# Side-chain replacements in a minibinder for ribosomal protein uL23

The target is the bacterial large ribosomal subunit protein uL23.

Target sequence: MNLYDVIKKPLITEKTTIEKDSKNVVSFEVDRDANKIEIKEAVEKLFKVEVAEVNTVNVAGKVKRFGRHYGKRSNWKKAYVTLKEGSSVDFFEI

Starting binder sequence: PSEAERKEARKIMKAGAKKQAKRKKEFVKLIKKNGLSKSVLADVLRIFAILKKMLMNPDIKDPEEAKRVVAIVNRWADFIEELIKALIAAQ

Modelled complex:
């Protein structure tokens, strides 16, 4: 799979900072056909970081009304990527 | 790729980085002005650091590949903007 097709977008949440800070985890929407090995490789090569662990979950697409019809958005995959110690991104670099 | 192509790719990536540095400053200002949480600010800064690393990637030698990287970066910044606006509206 093309590296640029694996990771679709970053995910931002209003979660507590404790879990994020203690684990150095970044969340992404990824291609639903991407496996953990492909996600790890894409993150490492694109972002120039070392990945300790990848965890994925499949998320069901929402059903949405379009006038008189219903359409279902595509199912998508969420990835939780744990970076190795010392591979963190500098959040306050300006 | 030819030297001309490598030069064009570097130009595309550099222009993208300039644009995102400007957008980062604008989003930080908007977040602080509207009193959004430090967690939101930290996540936005984290993502922009990732975007900067993507645009500073020396392995991008082809102008078409550089355009794809910039397009991805622009879309991610657009998602961030939409999220910030939605969070402000939810206050």
């Amino acid at each position: 799979m093309n590296l640029y097709d694996v990771i679709k977008k970053p995910l931002i949440t209003e979660k507590t900072t404790i879990e994020k800070d203690s684990k150095n985890v970044v969340s992404f929407e990824v291609d639903r056909d991407a496996n953990k090995i492909e996600i790890k490789e894409a993150v490492e090569k694109l972002f120039k970081v070392e990945v300790a662990e990848v965890n994925t979950v499949n998320v069901a697409g929402k059903v949405k009304r379009f006038g008189r019809h219903y359409g279902k958005r595509s199912n998508w995959k969420k990835a939780y990527v744990t970076l190795k110690e010392g591979s963190s991104v500098d959040f306050f670099e300006i | 790729p030819s030297e001309a192509e490598r030069k064009e790719a570097r130009k595309i990536m550099k222009a993208g980085a300039k644009k995102q540095a400007k957008r980062k400053k604008e989003f930080v200002k908007l977040i602080k002005k509207n009193g959004l949480s430090k967690s939101v600010l930290a996540d936005v800064l984290r993502i922009f650091a990732i975007l900067k690393k993507m645009l500073m990637n020396p392995d991008i030698k082809d102008p078409e590949e550089a355009k794809r990287v910039v397009a991805i970066v622009n879309r991610w910044a657009d998602f961030i903007e939409e999220l910030i606006k939605a969070l402000i509206a939810a206050q």

All structures and binding outcomes here are predictions from modeled complexes, not measurements.

## 1. Alanine 42 to lysine

The starting binder is the first working design. Its Ala42, in helix 2, has no consistent contact with the target and is replaced by lysine. Predicted affinity is maintained. The model cannot place Lys42 reliably, so there is no evidence that the added charge finds a partner. Ala42 stays.

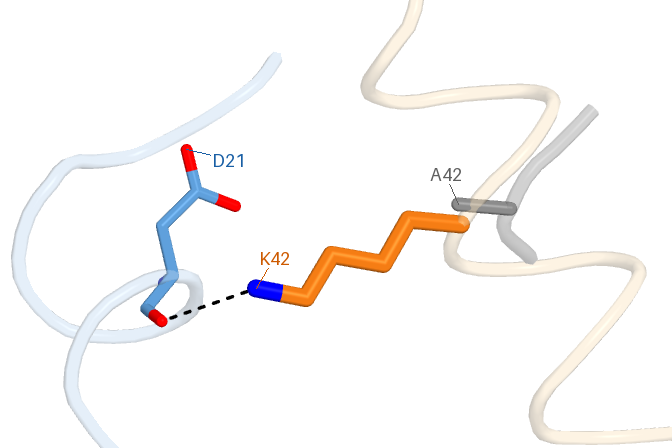
Alanine 42 to lysine near target Asp21, with the old side chain gray, the new one orange and the target blue. Throughout, dashed lines are the polar contacts of just the one model drawn; some don't hold up in repeat predictions, and the text doesn't count them.

## 2. Arginine 46 to lysine

Arg46, in helix 2, hydrogen-bonds to the backbone of target Val25 and lies against target Val26 and Phe91. Replacing it with lysine spares predicted affinity. Lys46 only grazes target Lys20 and Val25, which suggests that arginine's particular contacts are dispensable. The working design is unchanged.

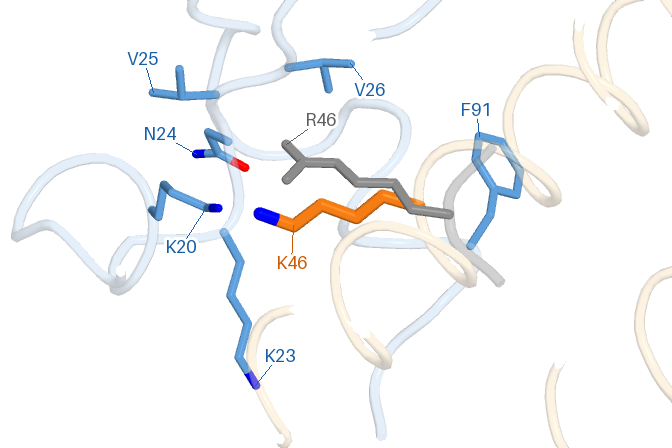
Arginine 46 to lysine, with target Lys20, Val25, Val26 and Phe91.

## 3. Valine 44 to alanine

Val44, in helix 2, brushes target Ile12. Shortening it to alanine gives no change in predicted binding. The placement of Ala44 is uncertain, but so light a contact probably leaves little to lose. Val44 is kept.

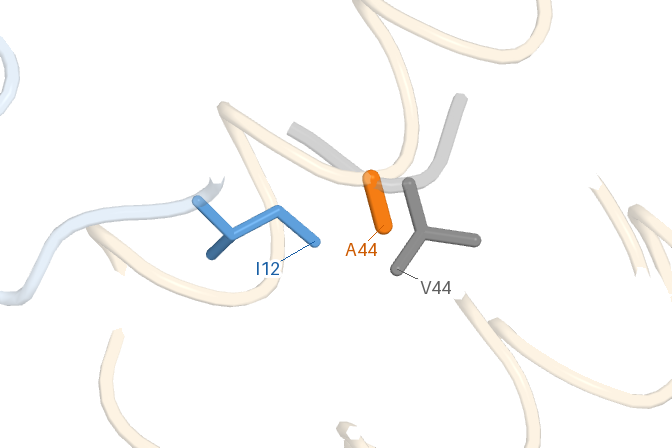
Valine 44 to alanine beside target Ile12.

## 4. Isoleucine 50 to leucine

Ile50, in helix 2, rests against target Phe47. Judged against the working design, the leucine mutant's predicted hold on the target is firmer.

Leu50 reaches target Val26 as well as Phe47, and binder Met54 gains contact with target Leu46. The two isomers are equally large, but leucine branches farther from the backbone, a shape that seems to suit this hydrophobic patch better. Leu50 enters the working design.

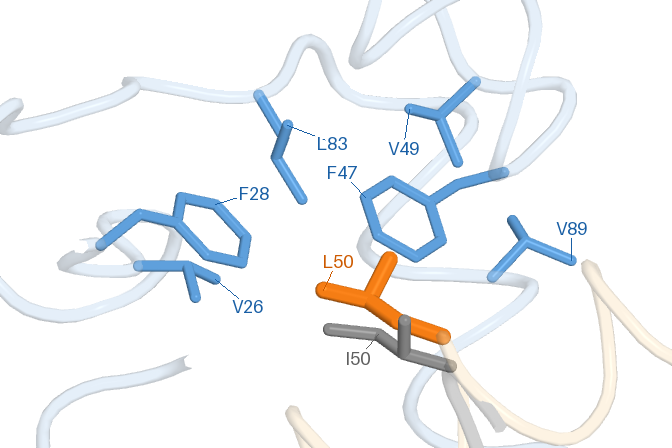
Isoleucine 50 to leucine among target Val26, Phe28, Phe47 and Val49.

## 5. Leucine 50 to phenylalanine

The newly adopted Leu50, in contact with target Val26 and Phe47, is replaced by phenylalanine. Predicted affinity worsens sharply. The model gives no dependable position for the ring. Since both smaller aliphatic residues fare better, a rigid aromatic group is probably too bulky here. Leu50 remains.

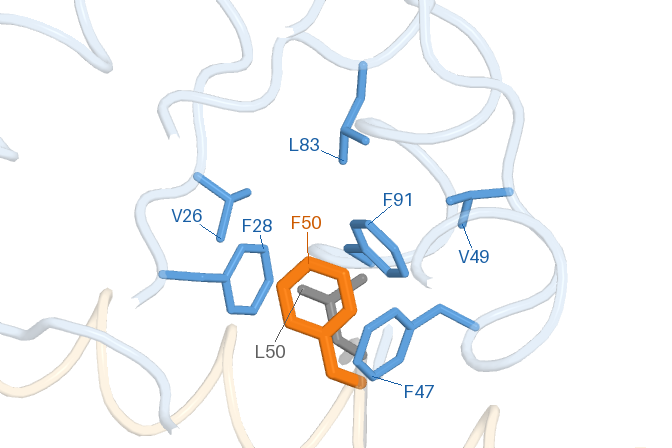
Leucine 50 to phenylalanine among target Val26, Phe28, Phe47 and Phe91.

## 6. Phenylalanine 79 to serine

Phe79, in helix 3, lies against target Lys9. Its replacement with serine greatly boosts predicted affinity.

Ser79 hardly reaches Lys9. Elsewhere, binder Val44 settles against target Ile12, while binder Trp76 loses contact with target Phe28. These changes do not readily explain so large a gain, although removing the ring may let the helices seat more comfortably. Ser79 is carried forward.

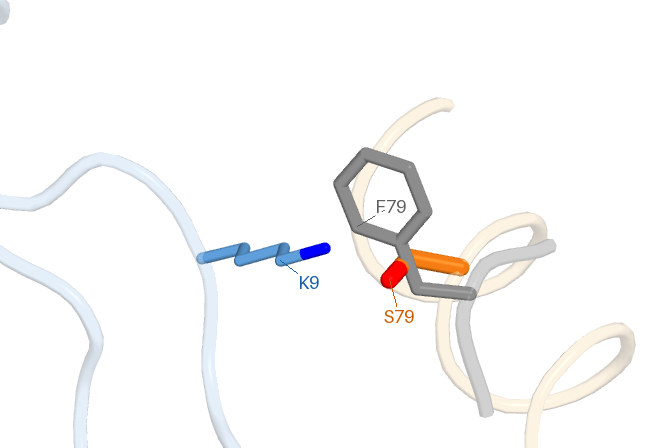
Phenylalanine 79 to serine beside target Lys9.

## 7. Proline 58 to arginine

Pro58 sits in the loop between helices 2 and 3, without a lasting target contact. With arginine in its place, the computed result is no change in binding. Arg58 also fails to engage the target, and binder Asn57 loses its contact with target Lys48 at no apparent cost. The working design keeps Pro58.

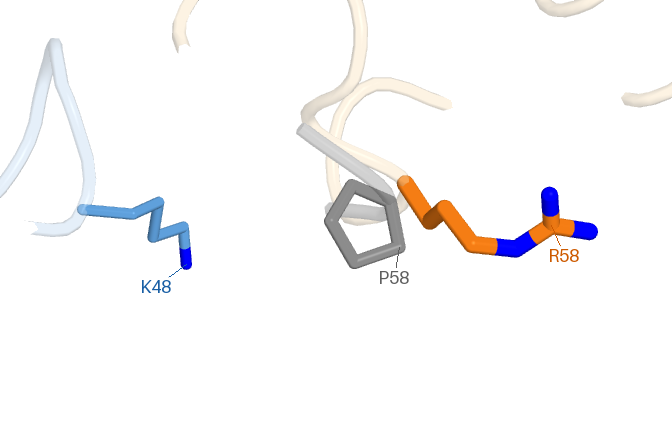
Proline 58 to arginine near target Lys48.

## 8. Tryptophan 76 to glutamate

Trp76, in helix 3, nestles among target Ile7, Lys8, Lys9, Pro10 and Phe47, and hydrogen-bonds to the Lys8 backbone. Compared with the working design, the glutamate mutant has a far looser predicted hold.

Glu76 cannot be placed with confidence. The nearby lysines might seem to invite an acid, but glutamate offers neither the broad nonpolar face of the indole ring nor its hydrogen-bond donor, which probably accounts for the loss. Trp76 stays.

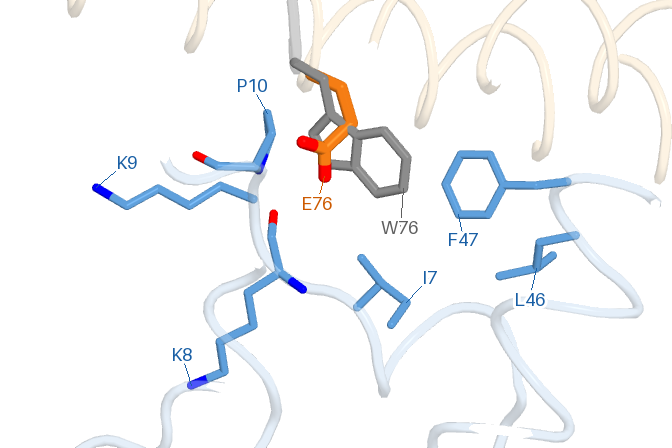
Tryptophan 76 to glutamate, with target Ile7, Lys8, Lys9, Pro10 and Phe47.

## 9. Leucine 83 to glutamine

Binder Leu83, in helix 3, leans on target Ile12 and is replaced by glutamine. Predicted affinity improves.

Gln83 hydrogen-bonds to the backbone of target Pro10 and Ile12 while lying against target Leu11 and Ile12. Binder Asp43 gives up its own contact with Ile12. An amide can both donate and accept hydrogen bonds, so glutamine probably helps by pairing with exposed backbone groups that leucine cannot satisfy. Gln83 joins the working design.

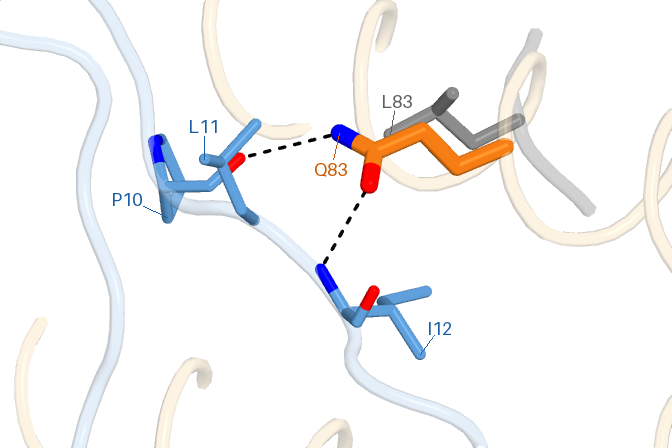
Leucine 83 to glutamine alongside target Pro10, Leu11 and Ile12.

## 10. Tryptophan 76 to arginine

Binder Trp76 still contacts target residues Ile7 through Pro10 and Phe47. The arginine replacement severely compromises predicted affinity.

Arg76 hydrogen-bonds to the backbone of target Ile7 and Lys8, but its packing shrinks to Pro10. Target Tyr4 gains contact with binder Met54, yet loses its hydrogen bond to binder Glu65 and its contact with binder Arg68. Binder Ala49 also parts from target Val89. Taken with the glutamate mutant, this suggests that neither charge substitutes for a large aromatic surface. Trp76 is retained.

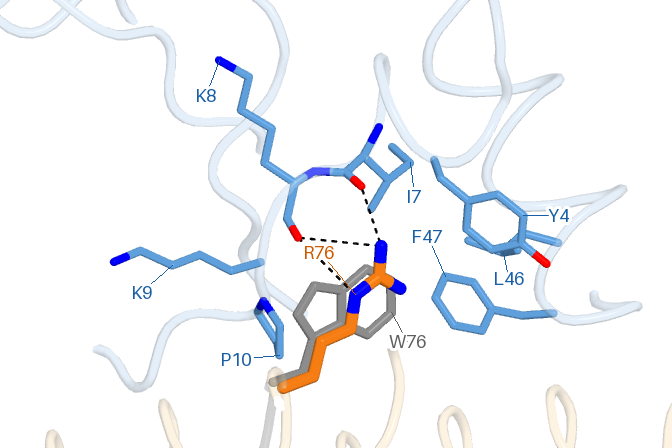
Tryptophan 76 to arginine, with target Tyr4, Ile7, Lys8, Pro10 and Phe47.

## 11. Lysine 52 to histidine

Lys52, in helix 2, lies against target Glu93. Histidine here brings no change in expected binding. His52 makes no persistent contact with the target, so the interaction with Glu93 appears to contribute little. Lys52 stays.

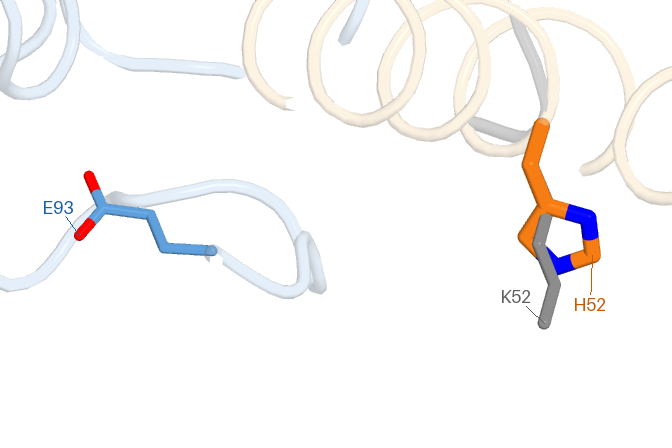
Lysine 52 to histidine near target Glu93.

## 12. Methionine 54 to leucine

Met54, late in helix 2, touches target Leu46 and Phe47. Relative to the working design, the leucine mutant's modeled hold is neither firmer nor looser.

Leu54 covers the same residues, suggesting that either hydrophobic side chain serves. New hydrogen bonds link binder Lys53 to target Ser88, and binder Asn57 to the backbone of target Lys45 and Leu46, without evident benefit. Met54 is kept.

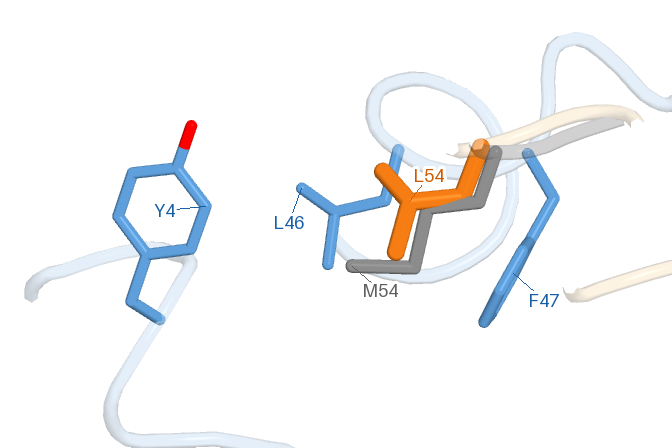
Methionine 54 to leucine, with target Tyr4, Leu46 and Phe47.

## 13. Isoleucine 80 to tryptophan

Ile80, in helix 3, sits against target Pro10 and Ile12 and is replaced by tryptophan. Predicted affinity falls steeply.

Trp80 keeps those contacts and hydrogen-bonds to the Pro10 backbone. Binder Ser39 gains a hydrogen bond to target Thr16, and binder Ile84 reaches target Ile12. However, binder Gln83 no longer packs against target Leu11 or Ile12. The large ring may crowd this useful neighbor, at a cost the added contacts cannot repay. Ile80 remains.

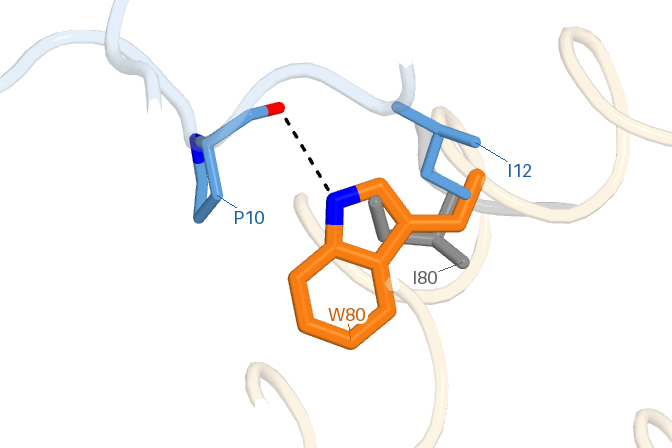
Isoleucine 80 to tryptophan beside target Pro10 and Ile12.

## 14. Arginine 46 to tyrosine

In the working design, Arg46 now hydrogen-bonds to the backbone of target Lys23 and lies across target Val26, Val89 and Phe91. The tyrosine replacement leaves predicted affinity intact.

Tyr46 contacts target Asn24, Val26, Leu83 and Val89, and binder Ser79 comes to rest on target Lys9. Arginine, lysine and tyrosine all fare alike, so neither positive charge nor the backbone hydrogen bond seems essential. Arg46 stays.

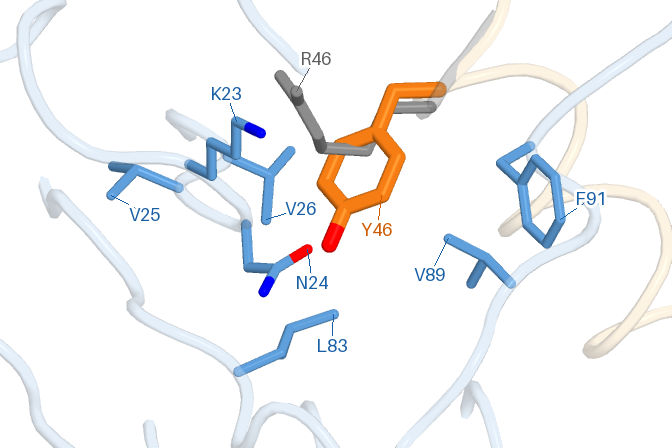
Arginine 46 to tyrosine among target Lys23, Asn24, Val26, Leu83, Val89 and Phe91.

## 15. Aspartate 43 to serine

Asp43, in helix 2, hydrogen-bonds to the backbone and side chain of target Thr13. Serine at this position yields no change in computed binding.

Ser43 preserves the backbone bond and touches target Ile12 and Thr13. Binder Ile47 and Leu87 also gain contact with Ile12, and binder Lys53 hydrogen-bonds to target Ser88. A small polar group appears sufficient here, charged or not. The working design keeps Asp43.

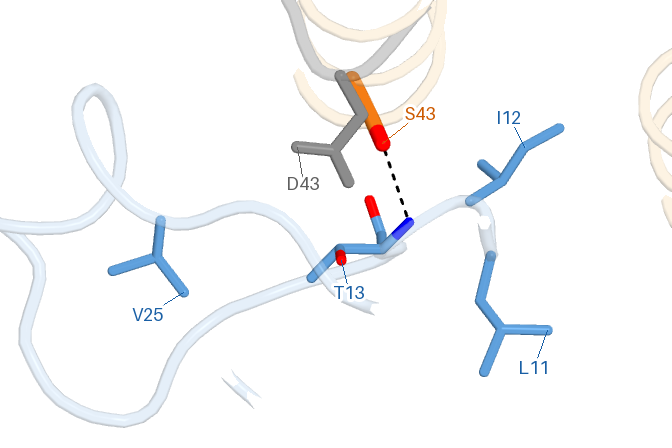
Aspartate 43 to serine, with target Leu11, Ile12, Thr13 and Val25.

## 16. Alanine 49 to leucine

Ala49, in helix 2, touches target Val89. Judged against the working design, the leucine mutant is predicted to hold the target about as firmly. Leu49 still meets only Val89, so its extra carbons probably bury little useful surface. Ala49 is retained.

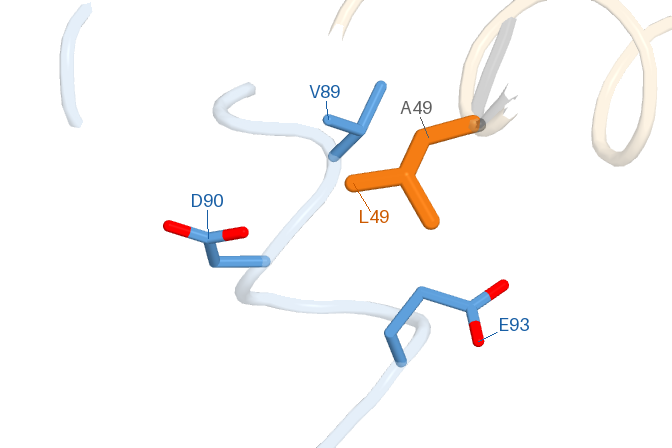
Alanine 49 to leucine near target Val89, Asp90 and Glu93.

## 17. Valine 40 to methionine

Val40, early in helix 2, rests on target Ile12 and is replaced by methionine. Predicted affinity is maintained. Met40 keeps that contact and extends to target Glu14, while binder Asp43 loses its hydrogen bond to the side chain of target Thr13. The changes may cancel, or both may be minor. Val40 stays.

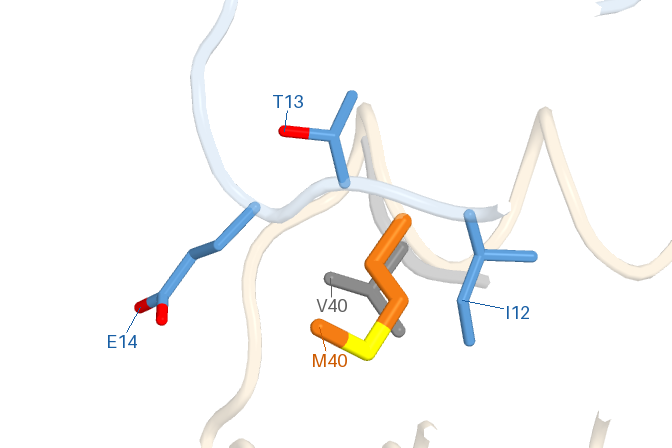
Valine 40 to methionine alongside target Ile12, Thr13 and Glu14.

## 18. Isoleucine 47 to methionine

Binder Ile47, in helix 2, contacts target Pro10. The methionine replacement spares predicted affinity. Met47 reaches target Val26, Ser27 and Phe28 in addition to Pro10. Target Ile12 gains contact with binder Asp43 and loses it with binder Val40. The cost of ordering a flexible side chain may offset the wider reach. Ile47 is kept.

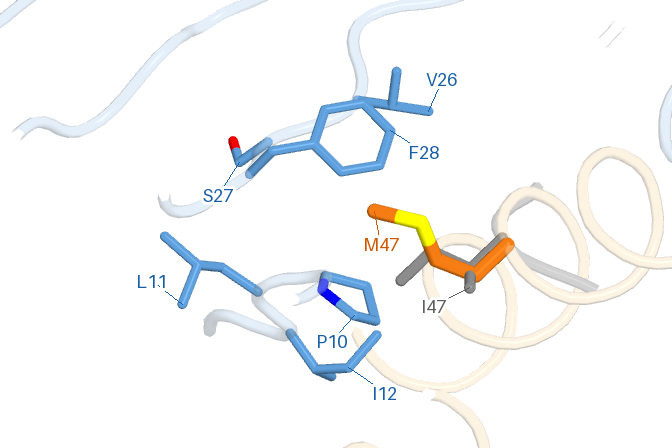
Isoleucine 47 to methionine among target Pro10, Ile12, Val26, Ser27 and Phe28.

## The final design

The best design overall carries isoleucine 50 to leucine, phenylalanine 79 to serine and leucine 83 to glutamine. It is predicted to bind far better than the starting binder, and its interface is modeled with confidence.

Final binder sequence: PSEAERKEARKIMKAGAKKQAKRKKEFVKLIKKNGLSKSVLADVLRIFALLKKMLMNPDIKDPEEAKRVVAIVNRWADSIEEQIKALIAAQ

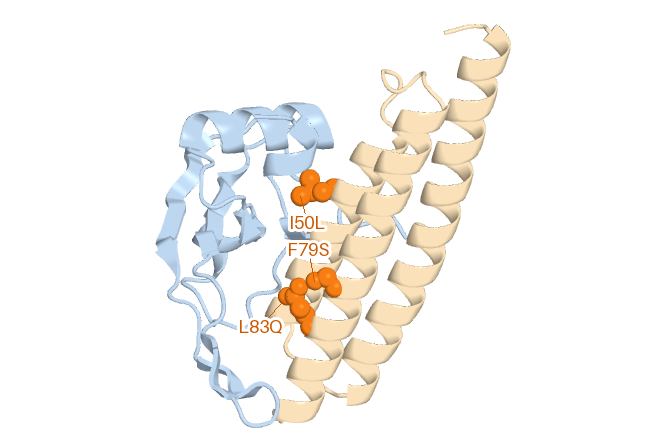
The final complex, with the target pale blue, the binder pale orange and the side chains that differ from the start as orange spheres.

## What this target wants from a binder

On helix 3, the predictions favor tryptophan at position 76, covering target Ile7 through Pro10 and Phe47 and bonding to the Lys8 backbone. They also favor a small residue such as serine at 79, a moderately sized aliphatic one at 80, and glutamine at 83 to pair with the backbone of target Pro10 and Ile12. Binder Glu65, Arg68, Val69 and Ile72 gather around target Tyr4, although no mutant tests them directly.

On helix 2, the predictions favor leucine at position 50, against target Val26 and Phe47. Other positions look more permissive: 43 accepts aspartate or serine, 46 accepts arginine, lysine or tyrosine, and 40, 47, 49 and 54 each tolerate a different hydrophobic side chain.

The predictions argue against charged replacements at 76 and bulky aromatic rings at 50, 79 and 80. Added contacts alone often leave predicted affinity unchanged, so a side chain's fit appears to matter more than its reach.